Target, a DUF7768 domain-containing protein: MHISKFNAEGYPDPTAAEALENIIREEIAKGRKPCVFICSPYAGDIKRNTINAKRYLKFAVNESAIPFAPHLLYPQVLDDSDPVQRRLGLFFGMVWLCKCDELWVFGSNISPGMAAEIDKAKRRHIPIRYFTENCDEVERI

Starting binder, a nanobody: QLQLVESGGGLVQAGGSMRLSCAASRNINGGSAGWHRQAPGKQRELVAKISVEDTTYADSVKGRFTISRDNTKNTVYLQMNSLKVEDTAVYYCAALDSEENESYWGQGTQVTVSS

The predicted pose of the binder on its target:
């Protein structure tokens, strides 16, 4: 079955390729990881909120989740000062929320956009988890 | 809600200069703001944007226009130099509300460049 394929598969560095394949195999073997929507502030102090959102993404990775933060992505390609493009980016975020397994809410100050995401998750029966800004899980905010 | 009021428009000769101001009713300093323009019968287009980290200009205005902000006055500016007739348009300020999830337009100010 495998000797000629394994021996005939040429010579990219097999140690690096094997290491990557082993990492992927280990992640699959841990079972299906949840896709989680990162719900945190954006508007207001965008610089601070972006730094925090990156930190929340890293936390979710370390918790073995597959996180997504549309409010980090879409402002890079849409003009968030333009009302039409801002609404488009918010709509894209809602579409992605509905495809996630869980909503993870960070911080105690719930912005209007966060409130809309929380409400959407409740109506769609998407499990919600709440965290402090320091990534300590709490029951409710 | 955020209100934006543009000023500084008017009539100017080709090759001249003009500075537009956009005064905001709330703090916009931590977010994005920009200038757009719309000539009669044309679509509104981005002229310049200032974000937390960067500025962006339309190709047609690079080197001639400069966007800036004064955080102490809650105001965004557009300095327009070497003006051309094709710069004639209504210029609109746009900004993300620091307190809301929405962005808003100003009412616009007319800029007319005569040859």
């Amino acid at each position: 079955m495998h000797i000629s394929k394994f021996n005939a598969e040429g010579y990219p560095d097999p140690t690096a390729a094997e290491a990557l394949e082993n990492i992927i195999r280990e992640e699959i073997a841990k079972g299906r990881k949840p896709c989680v929507f990162i719900c945190s502030p954006y508007a207001g102090d965008i610089k601070r909120n972006t730094i925090n959102a990156k930190r929340y993404l890293k936390f979710a990775v370390n918790e073995s989740a597959i996180p997504f933060a549309p409010h980090l992505l879409y402002p890079q390609v849409l003009d968030d000062s333009d009302p039409v493009q801002r609404r488009l980016g918010l709509f894209f975020g809602m579409v992605w929320l509905c495809k996630c397994d869980e909503l993870w809410v960070f911080g105690s100050n719930i912005s209007p956009g966060m409130a809309a995401e929380i409400d959407k998750a409740k109506r769609r029966h998407i499990p919600i988890r709440y965290f402090t800004e320091n990534c300590d899980e709490v029951e409710r905010i | 809600q955020l209100q934006l009021v543009e000023s500084g428009g008017g009539l100017v000769q080709a090759g001249g200069s003009m500075r537009l101001s956009c005064a905001a009713s709330r703090n916009i300093n931590g977010g994005s703001a920009g200038w757009h323009r719309q000539a009669p019968g044309k679509q509104r287009e981005l002229v310049a944007k200032i974000s937390v980290e960067d500025t962006t200009y339309a190709d047609s205005v690079k080197g001639r226009f400069t966007i800036s902000r004064d955080n102490t006055k809650n105001t965004v500016y557009l300095q327009m130099n070497s003006l051309k007739v094709e710069d004639t348009a209504v210029y609109y300020c746009a900004a993300l509300d620091s307190e809301e999830n929405e962005s808003y337009w100003g009412q616009g100010t007319q800029v007319t460049v005569s040859s």

The target site combines loops (Tyr42 to Asp45, Leu78 to Asp82) with helical residues, including Ile46, Lys47, Pro83, Arg86, Arg87, Pro112 and Gly113. The nanobody meets it with its three binding loops, CDR1 to CDR3, and part of its framework. Numbering is sequential along each chain and follows no antibody scheme. All structures and binding outcomes here are computed predictions, not measurements.

Does Glu53Asp with Thr55Leu give the target a stronger partner than the starting binder? Yes, a stronger one is predicted, and this mutant becomes the running best. In CDR2, Glu53 only brushes the target's Lys47, whereas Asp53 forms a salt bridge with it. Position 55 makes no lasting contact before or after. The shorter acid probably places its charge better, though neither mutation is tested alone.

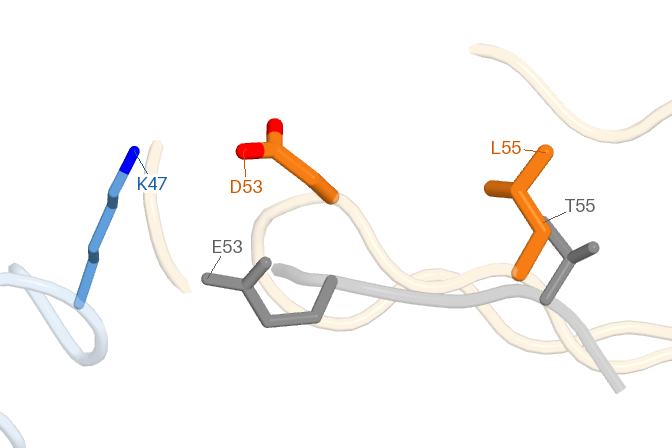
Glu53Asp and Thr55Leu, with old side chains in gray, new ones in orange and the target's Lys47 in blue. Each close-up shows one of several predicted models, with close polar atoms joined by dashes; a bond that most other predictions lack is treated as absent in the text.

Are Ser98Phe, Glu99Phe and Ser103Gln together likely to harm binding? Yes, severe harm is predicted, with no reliable placement on the target. In CDR3, Ser103 hydrogen-bonds to the backbone of the target's Asp80 and nestles against Ser81, Pro83 and Arg86, while binder residues 98 and 99 make only glancing contact. Three larger side chains may crowd this loop.

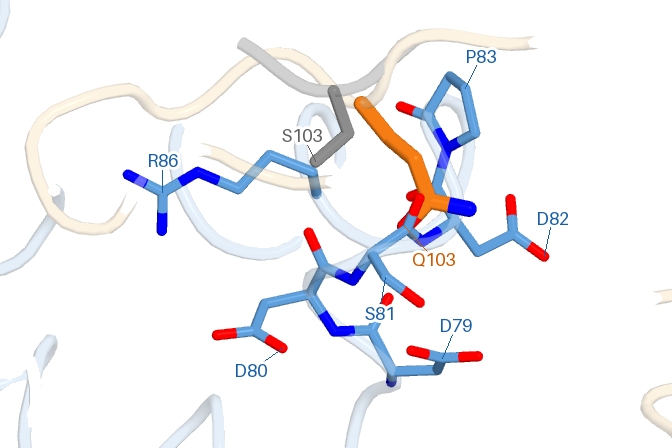
Ser103Gln, laid onto the earlier pose, with target Asp79 to Pro83 and Arg86.

Does Asn101Glu weaken or strengthen the binder's grip? It weakens the predicted grip. Glu101 keeps a backbone hydrogen bond to the target's Arg86 but loses asparagine's second bond to it, while gaining contact with Ala43 and bonds to Ser111 and Gly113. Elsewhere, binder Leu96 leaves target Tyr42, and binder Glu102 loses its salt bridge to target Arg87. The losses apparently outweigh the gains.

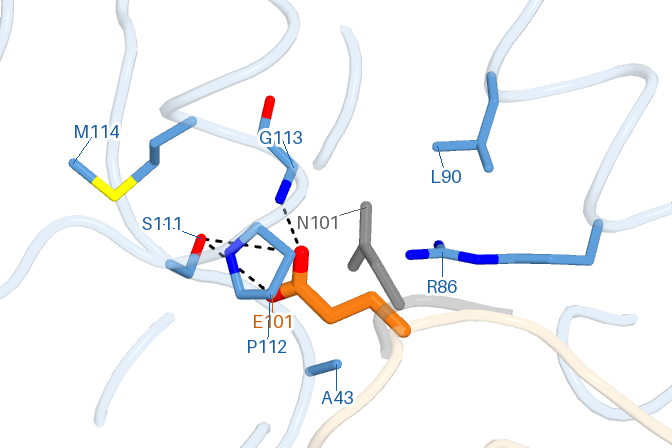
Asn101Glu with target residues including Ala43, Arg86, Ser111 and Gly113.

Does combining Gly31Asp, Val52Ala and Glu102Asp raise binding? It doesn't; predicted binding falls sharply. In the running best, Gly31 skims the target's Gly44 and Ile46, Val52 rests on target Ile46 and Lys47, and Glu102 pairs with target Arg87. A shorter acid might miss that arginine, but the mutant's structure is too uncertain to assign blame.

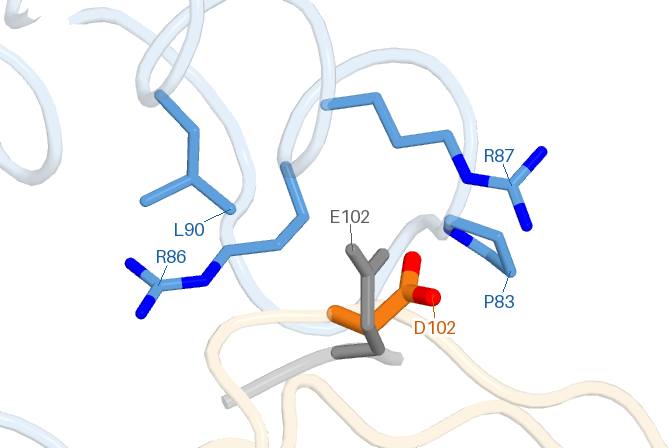
Glu102Asp on the earlier pose, with target Pro83, Arg86, Arg87 and Leu90.

Would Gly30Met with Glu102Asp make a stronger partner than the running best? No, a far weaker one is predicted, with no settled binding position. The mutations put at risk Gly30's backbone hydrogen bond with the target's Ile46 and, again, the salt bridge to its Arg87. The recurring Glu102Asp is a suspect, though unproven.

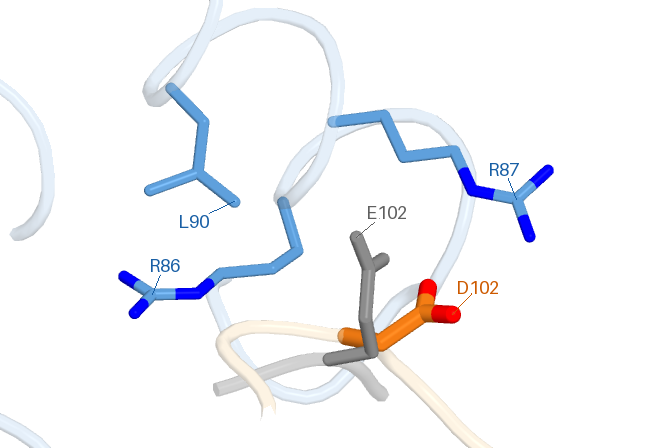
Glu102Asp on the earlier pose, with target Arg86, Arg87 and Leu90.

Is Ser32Thr with Ser103Asp likely to be harmful? Yes, it is predicted to be very harmful, leaving no dependable complex. Both binder serines hydrogen-bond to the target's Asp80 and touch its Ser81. Aspartate would bring negative charge to an already acidic loop, and threonine's extra methyl group may not fit.

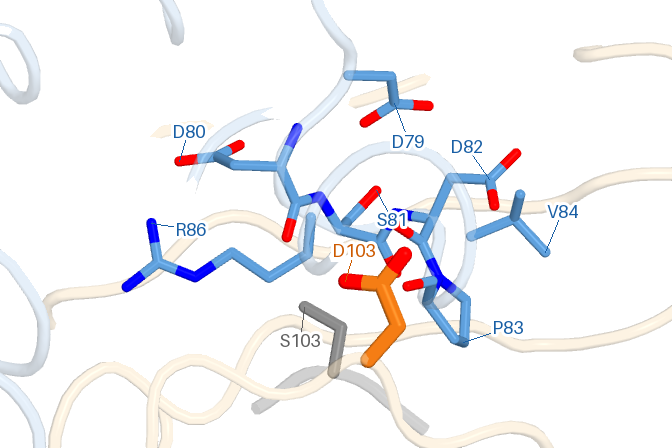
Ser103Asp on the earlier pose, with target Asp79 to Val84 and Arg86.

Could you advise whether Lys49Glu with Ser98Asp weakens or strengthens the grip? It greatly weakens the modelled grip, and the new contacts cannot be trusted. Lys49, in CDR2, forms a salt bridge with the target's Asp79, so reversing its charge plausibly turns attraction into repulsion. The binder's Asp98 would also add an acid beside target Ala43 and Gly44.

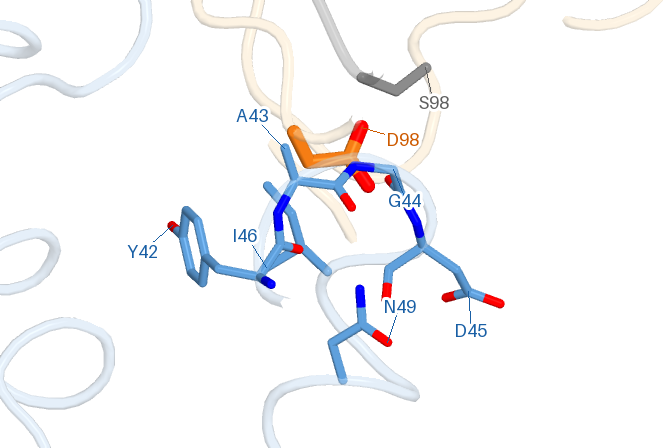
Ser98Asp on the earlier pose, with target Tyr42 to Ile46 and Asn49.

Does Tyr104Ile raise binding? It doesn't; it lowers predicted binding steeply and leaves the docking uncertain. Tyr104, in CDR3, only grazes the target's Ser81 and Pro83, so its contacts don't explain the loss. Perhaps an aromatic ring supports the loop's shape in a way that branched isoleucine cannot.

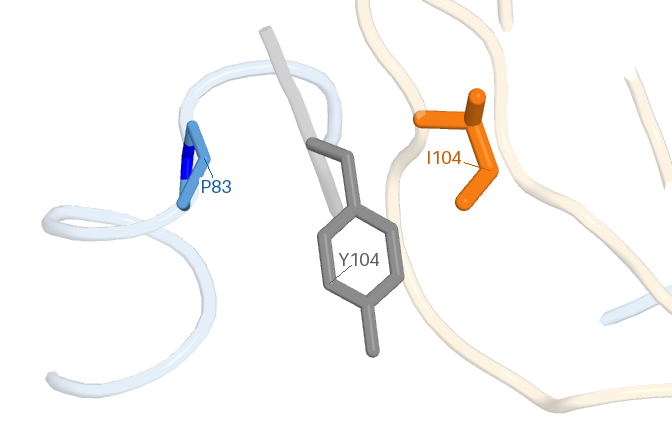
Tyr104Ile with the target's Pro83.

Do Ala33Gly and Glu99Asp give the target a stronger partner? No, a much weaker one is predicted, without a clear binding mode. The binder's Ala33 lightly touches target Ser81, and its Glu99 lightly touches target Pro112. Such faint contacts explain little, though glycine might loosen CDR1.

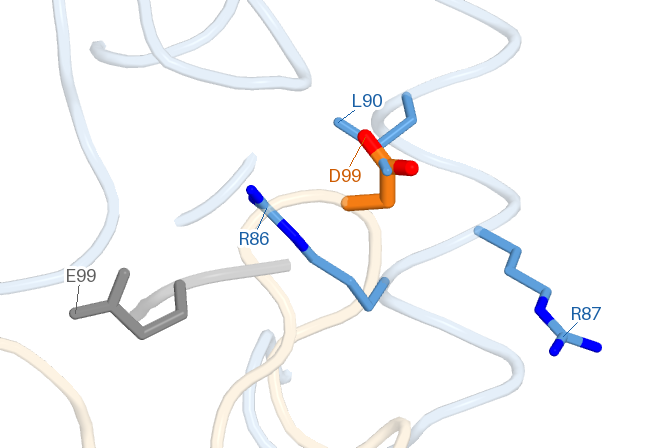
Glu99Asp on the earlier pose, with target Arg86, Arg87 and Leu90.

Is Glu102Asp with Ser103Phe likely to hurt binding? Yes, the predicted damage is large, and no convincing complex emerges. One mutation shortens the acid that reaches the target's Arg87. The other replaces the hydroxyl beside target Asp80 with a bulky ring. Either could be responsible.

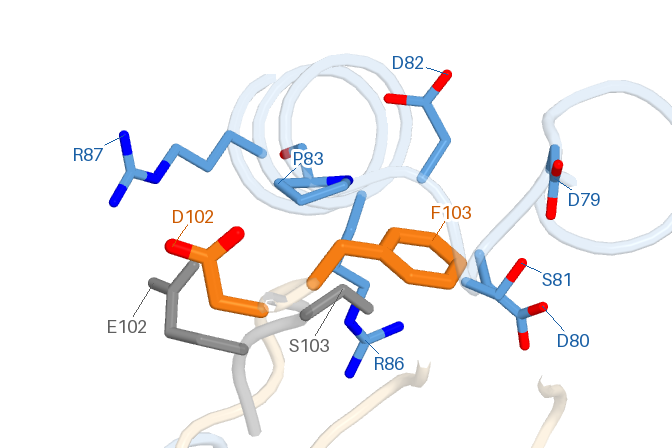
Ser103Phe and Glu102Asp on the earlier pose, with target Asp79 to Pro83, Arg86 and Arg87.

Does Ser103Ile alone weaken or strengthen the grip? It weakens the predicted grip drastically, leaving the binder without a definite seat. Isoleucine's side chain cannot hydrogen-bond to the backbone of the target's Asp80, and it needs more room among Ser81, Pro83 and Arg86. This single mutation suggests that the position needs a small polar residue.

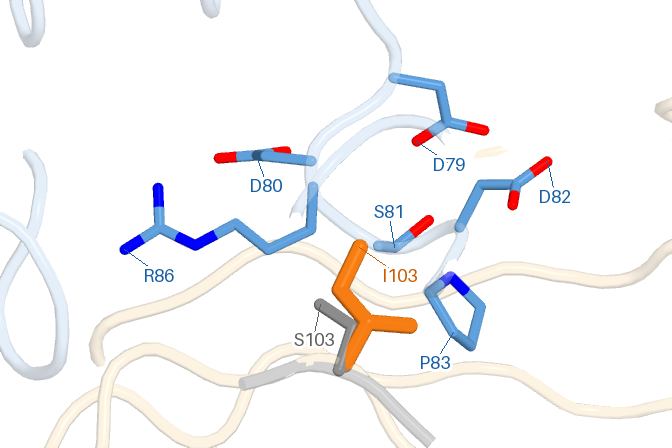
Ser103Ile on the earlier pose, with target Asp79 to Pro83 and Arg86.

Can you say whether Asp53Ile with Ser103Phe raises binding? It doesn't; computed binding drops a long way, and the arrangement is uncertain. Isoleucine cannot keep the salt bridge to the target's Lys47, and phenylalanine probably crowds the target's Asp80 loop. Their shares of the loss cannot be separated.

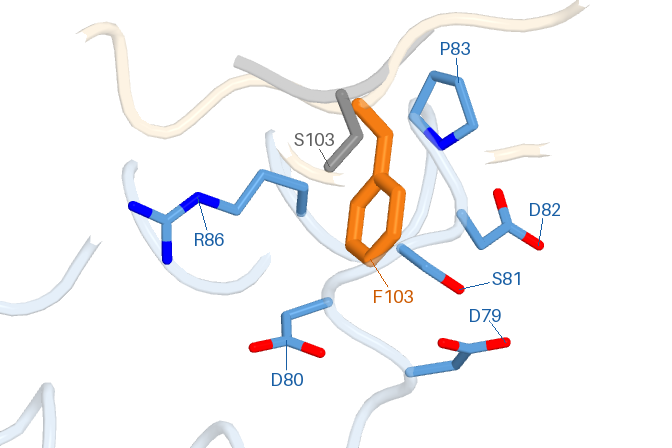
Ser103Phe on the earlier pose, with target Asp79 to Pro83 and Arg86.

Could you check whether Asp97Trp makes a stronger partner than the running best? No, it makes a far weaker one in the prediction, with no trustworthy placement. Asp97 hardly meets the target's Ala43, so direct contact is a poor explanation. Swapping a small acid for the largest side chain may distort CDR3 itself.

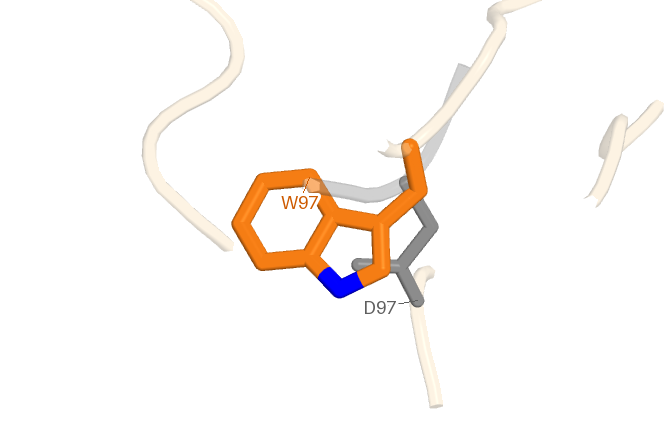
Asp97Trp on the earlier pose, with no target residue close enough to draw.

Are Gly30Leu, Ser98Tyr and Ser103Phe likely to be harmful together? Yes, heavy harm is predicted, and the complex is poorly defined. All three add bulk where small binder residues meet the target: Gly30 at Ile46, Ser98 at Ala43 and Gly44, and Ser103 at Asp80. Losing Ser103 might suffice, but the others could contribute.

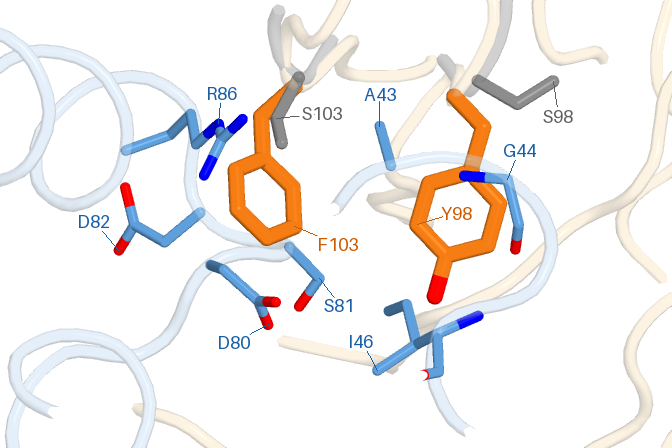
Ser103Phe and Ser98Tyr on the earlier pose, with target residues including Ala43, Gly44, Asp80 and Arg86.

Does Val52Gly weaken or strengthen the grip? It greatly strengthens the predicted grip, and this mutant becomes the running best. Val52, in CDR2, lies against the target's Ile46 and Lys47, while glycine merely brushes Ile46. Elsewhere, binder His36 gains a hydrogen bond to target Asp79, and binder Ala94 takes over from Ser32 in packing against target Ser81. Removing the valine side chain may let the nanobody settle better onto the acidic loop.

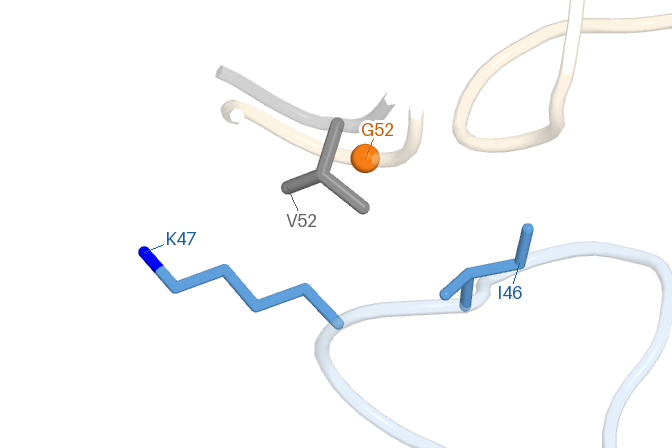
Val52Gly with the target's Ile46 and Lys47.

Does Gly30Phe with Glu99Ala raise binding? It doesn't; predicted binding is about flat, and the running best stands. Position 30 loses its backbone bond to the target's Ile46, while position 99 still grazes target Pro112. Binder Asn101 loses its backbone bond to target Arg86 and its contact with Gly113. Binder Asn29 now presses against target Gly44, which may partly compensate.

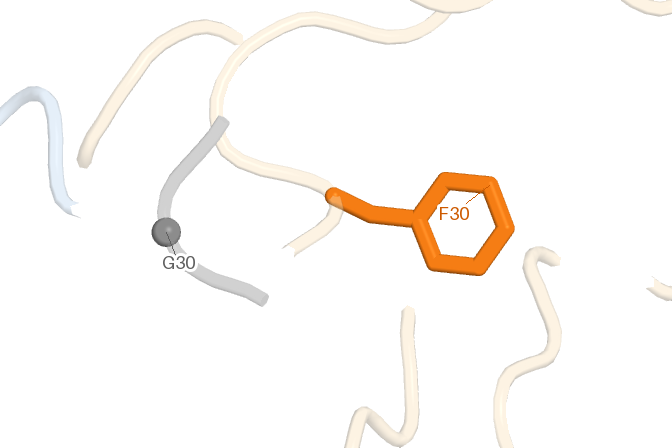
Gly30Phe, with the old binder laid onto the new pose and no target residue close enough to draw.

Does Ser98Tyr give the target a stronger partner than the running best? No, a far weaker one is predicted, with no reliable fit. In the running best, Ser98 sits against the target's Ala43. A large aromatic ring probably lacks room there, in keeping with the earlier mutants that enlarge this position.

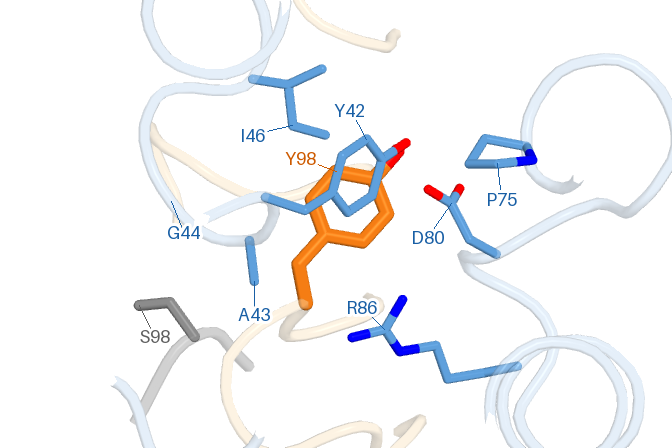
Ser98Tyr on the earlier pose, with target residues including Tyr42, Ala43, Gly44 and Ile46.

Are Asn29Ser, Glu100Thr and Tyr104Phe likely to harm binding? No, they are predicted to be beneficial, and all three are kept. Ser29 lightly touches the target's Asp45 as well as Gly44, and Thr100 just reaches target Pro112, where Glu100 has no lasting contact. Phe104 retains tyrosine's ring and its faint contact with target Ser81 and Pro83. These small shifts don't clearly explain the gain, and no single mutation can take the credit.

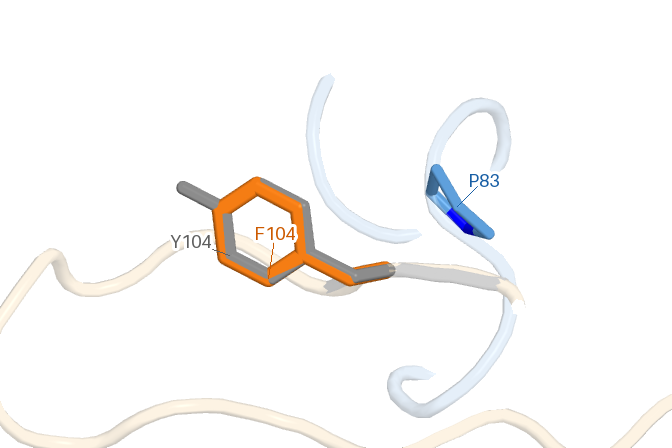
Tyr104Phe with the target's Pro83.

Which design is best overall? It is this last mutant, which carries Asn29Ser, Val52Gly, Glu53Asp, Thr55Leu, Glu100Thr and Tyr104Phe and is predicted to bind far better than the start: QLQLVESGGGLVQAGGSMRLSCAASRNISGGSAGWHRQAPGKQRELVAKISGDDLTYADSVKGRFTISRDNTKNTVYLQMNSLKVEDTAVYYCAALDSETNESFWGQGTQVTVSS

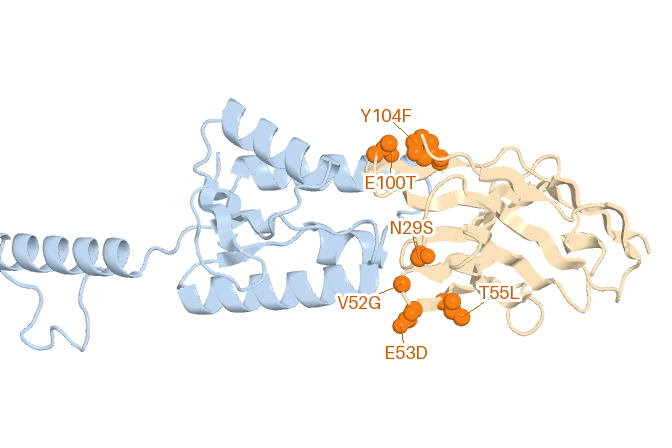
The whole final complex, with the target in pale blue, the binder in pale orange and side chains that differ from the start as orange spheres.

What does this target want from a binder? The predictions favor polar and positive partners for its acidic loop: the binder's Lys49 pairs with target Asp79 and Asp80, while its His36, Ser32 and Ser103 supply hydrogen bonds. They favor acids opposite the target's Lys47 and Arg87, supplied by Asp53 and Glu102, and asparagine at binder position 101 facing target Arg86. The binder's Leu96 packs against target Tyr42, Ala43 and Arg86, its Ala94 against Ser81, and its Trp105 against Asp82 and Pro83, though no mutant tests these three. Binder Gly30 and Gly31 add backbone bonds to target Ile46 and Gly44.

The clearest preferences, from single mutations in the binder, are for glycine over valine at 52, serine at 98 and 103, aspartate over tryptophan at 97, and an aromatic ring at 104. The predictions argue against bulk at 97, 98 and 103 and against glutamate at 101. Less certainly, since these changes appear only in combinations, they also argue against reversing the charge of Lys49 or shortening Glu102.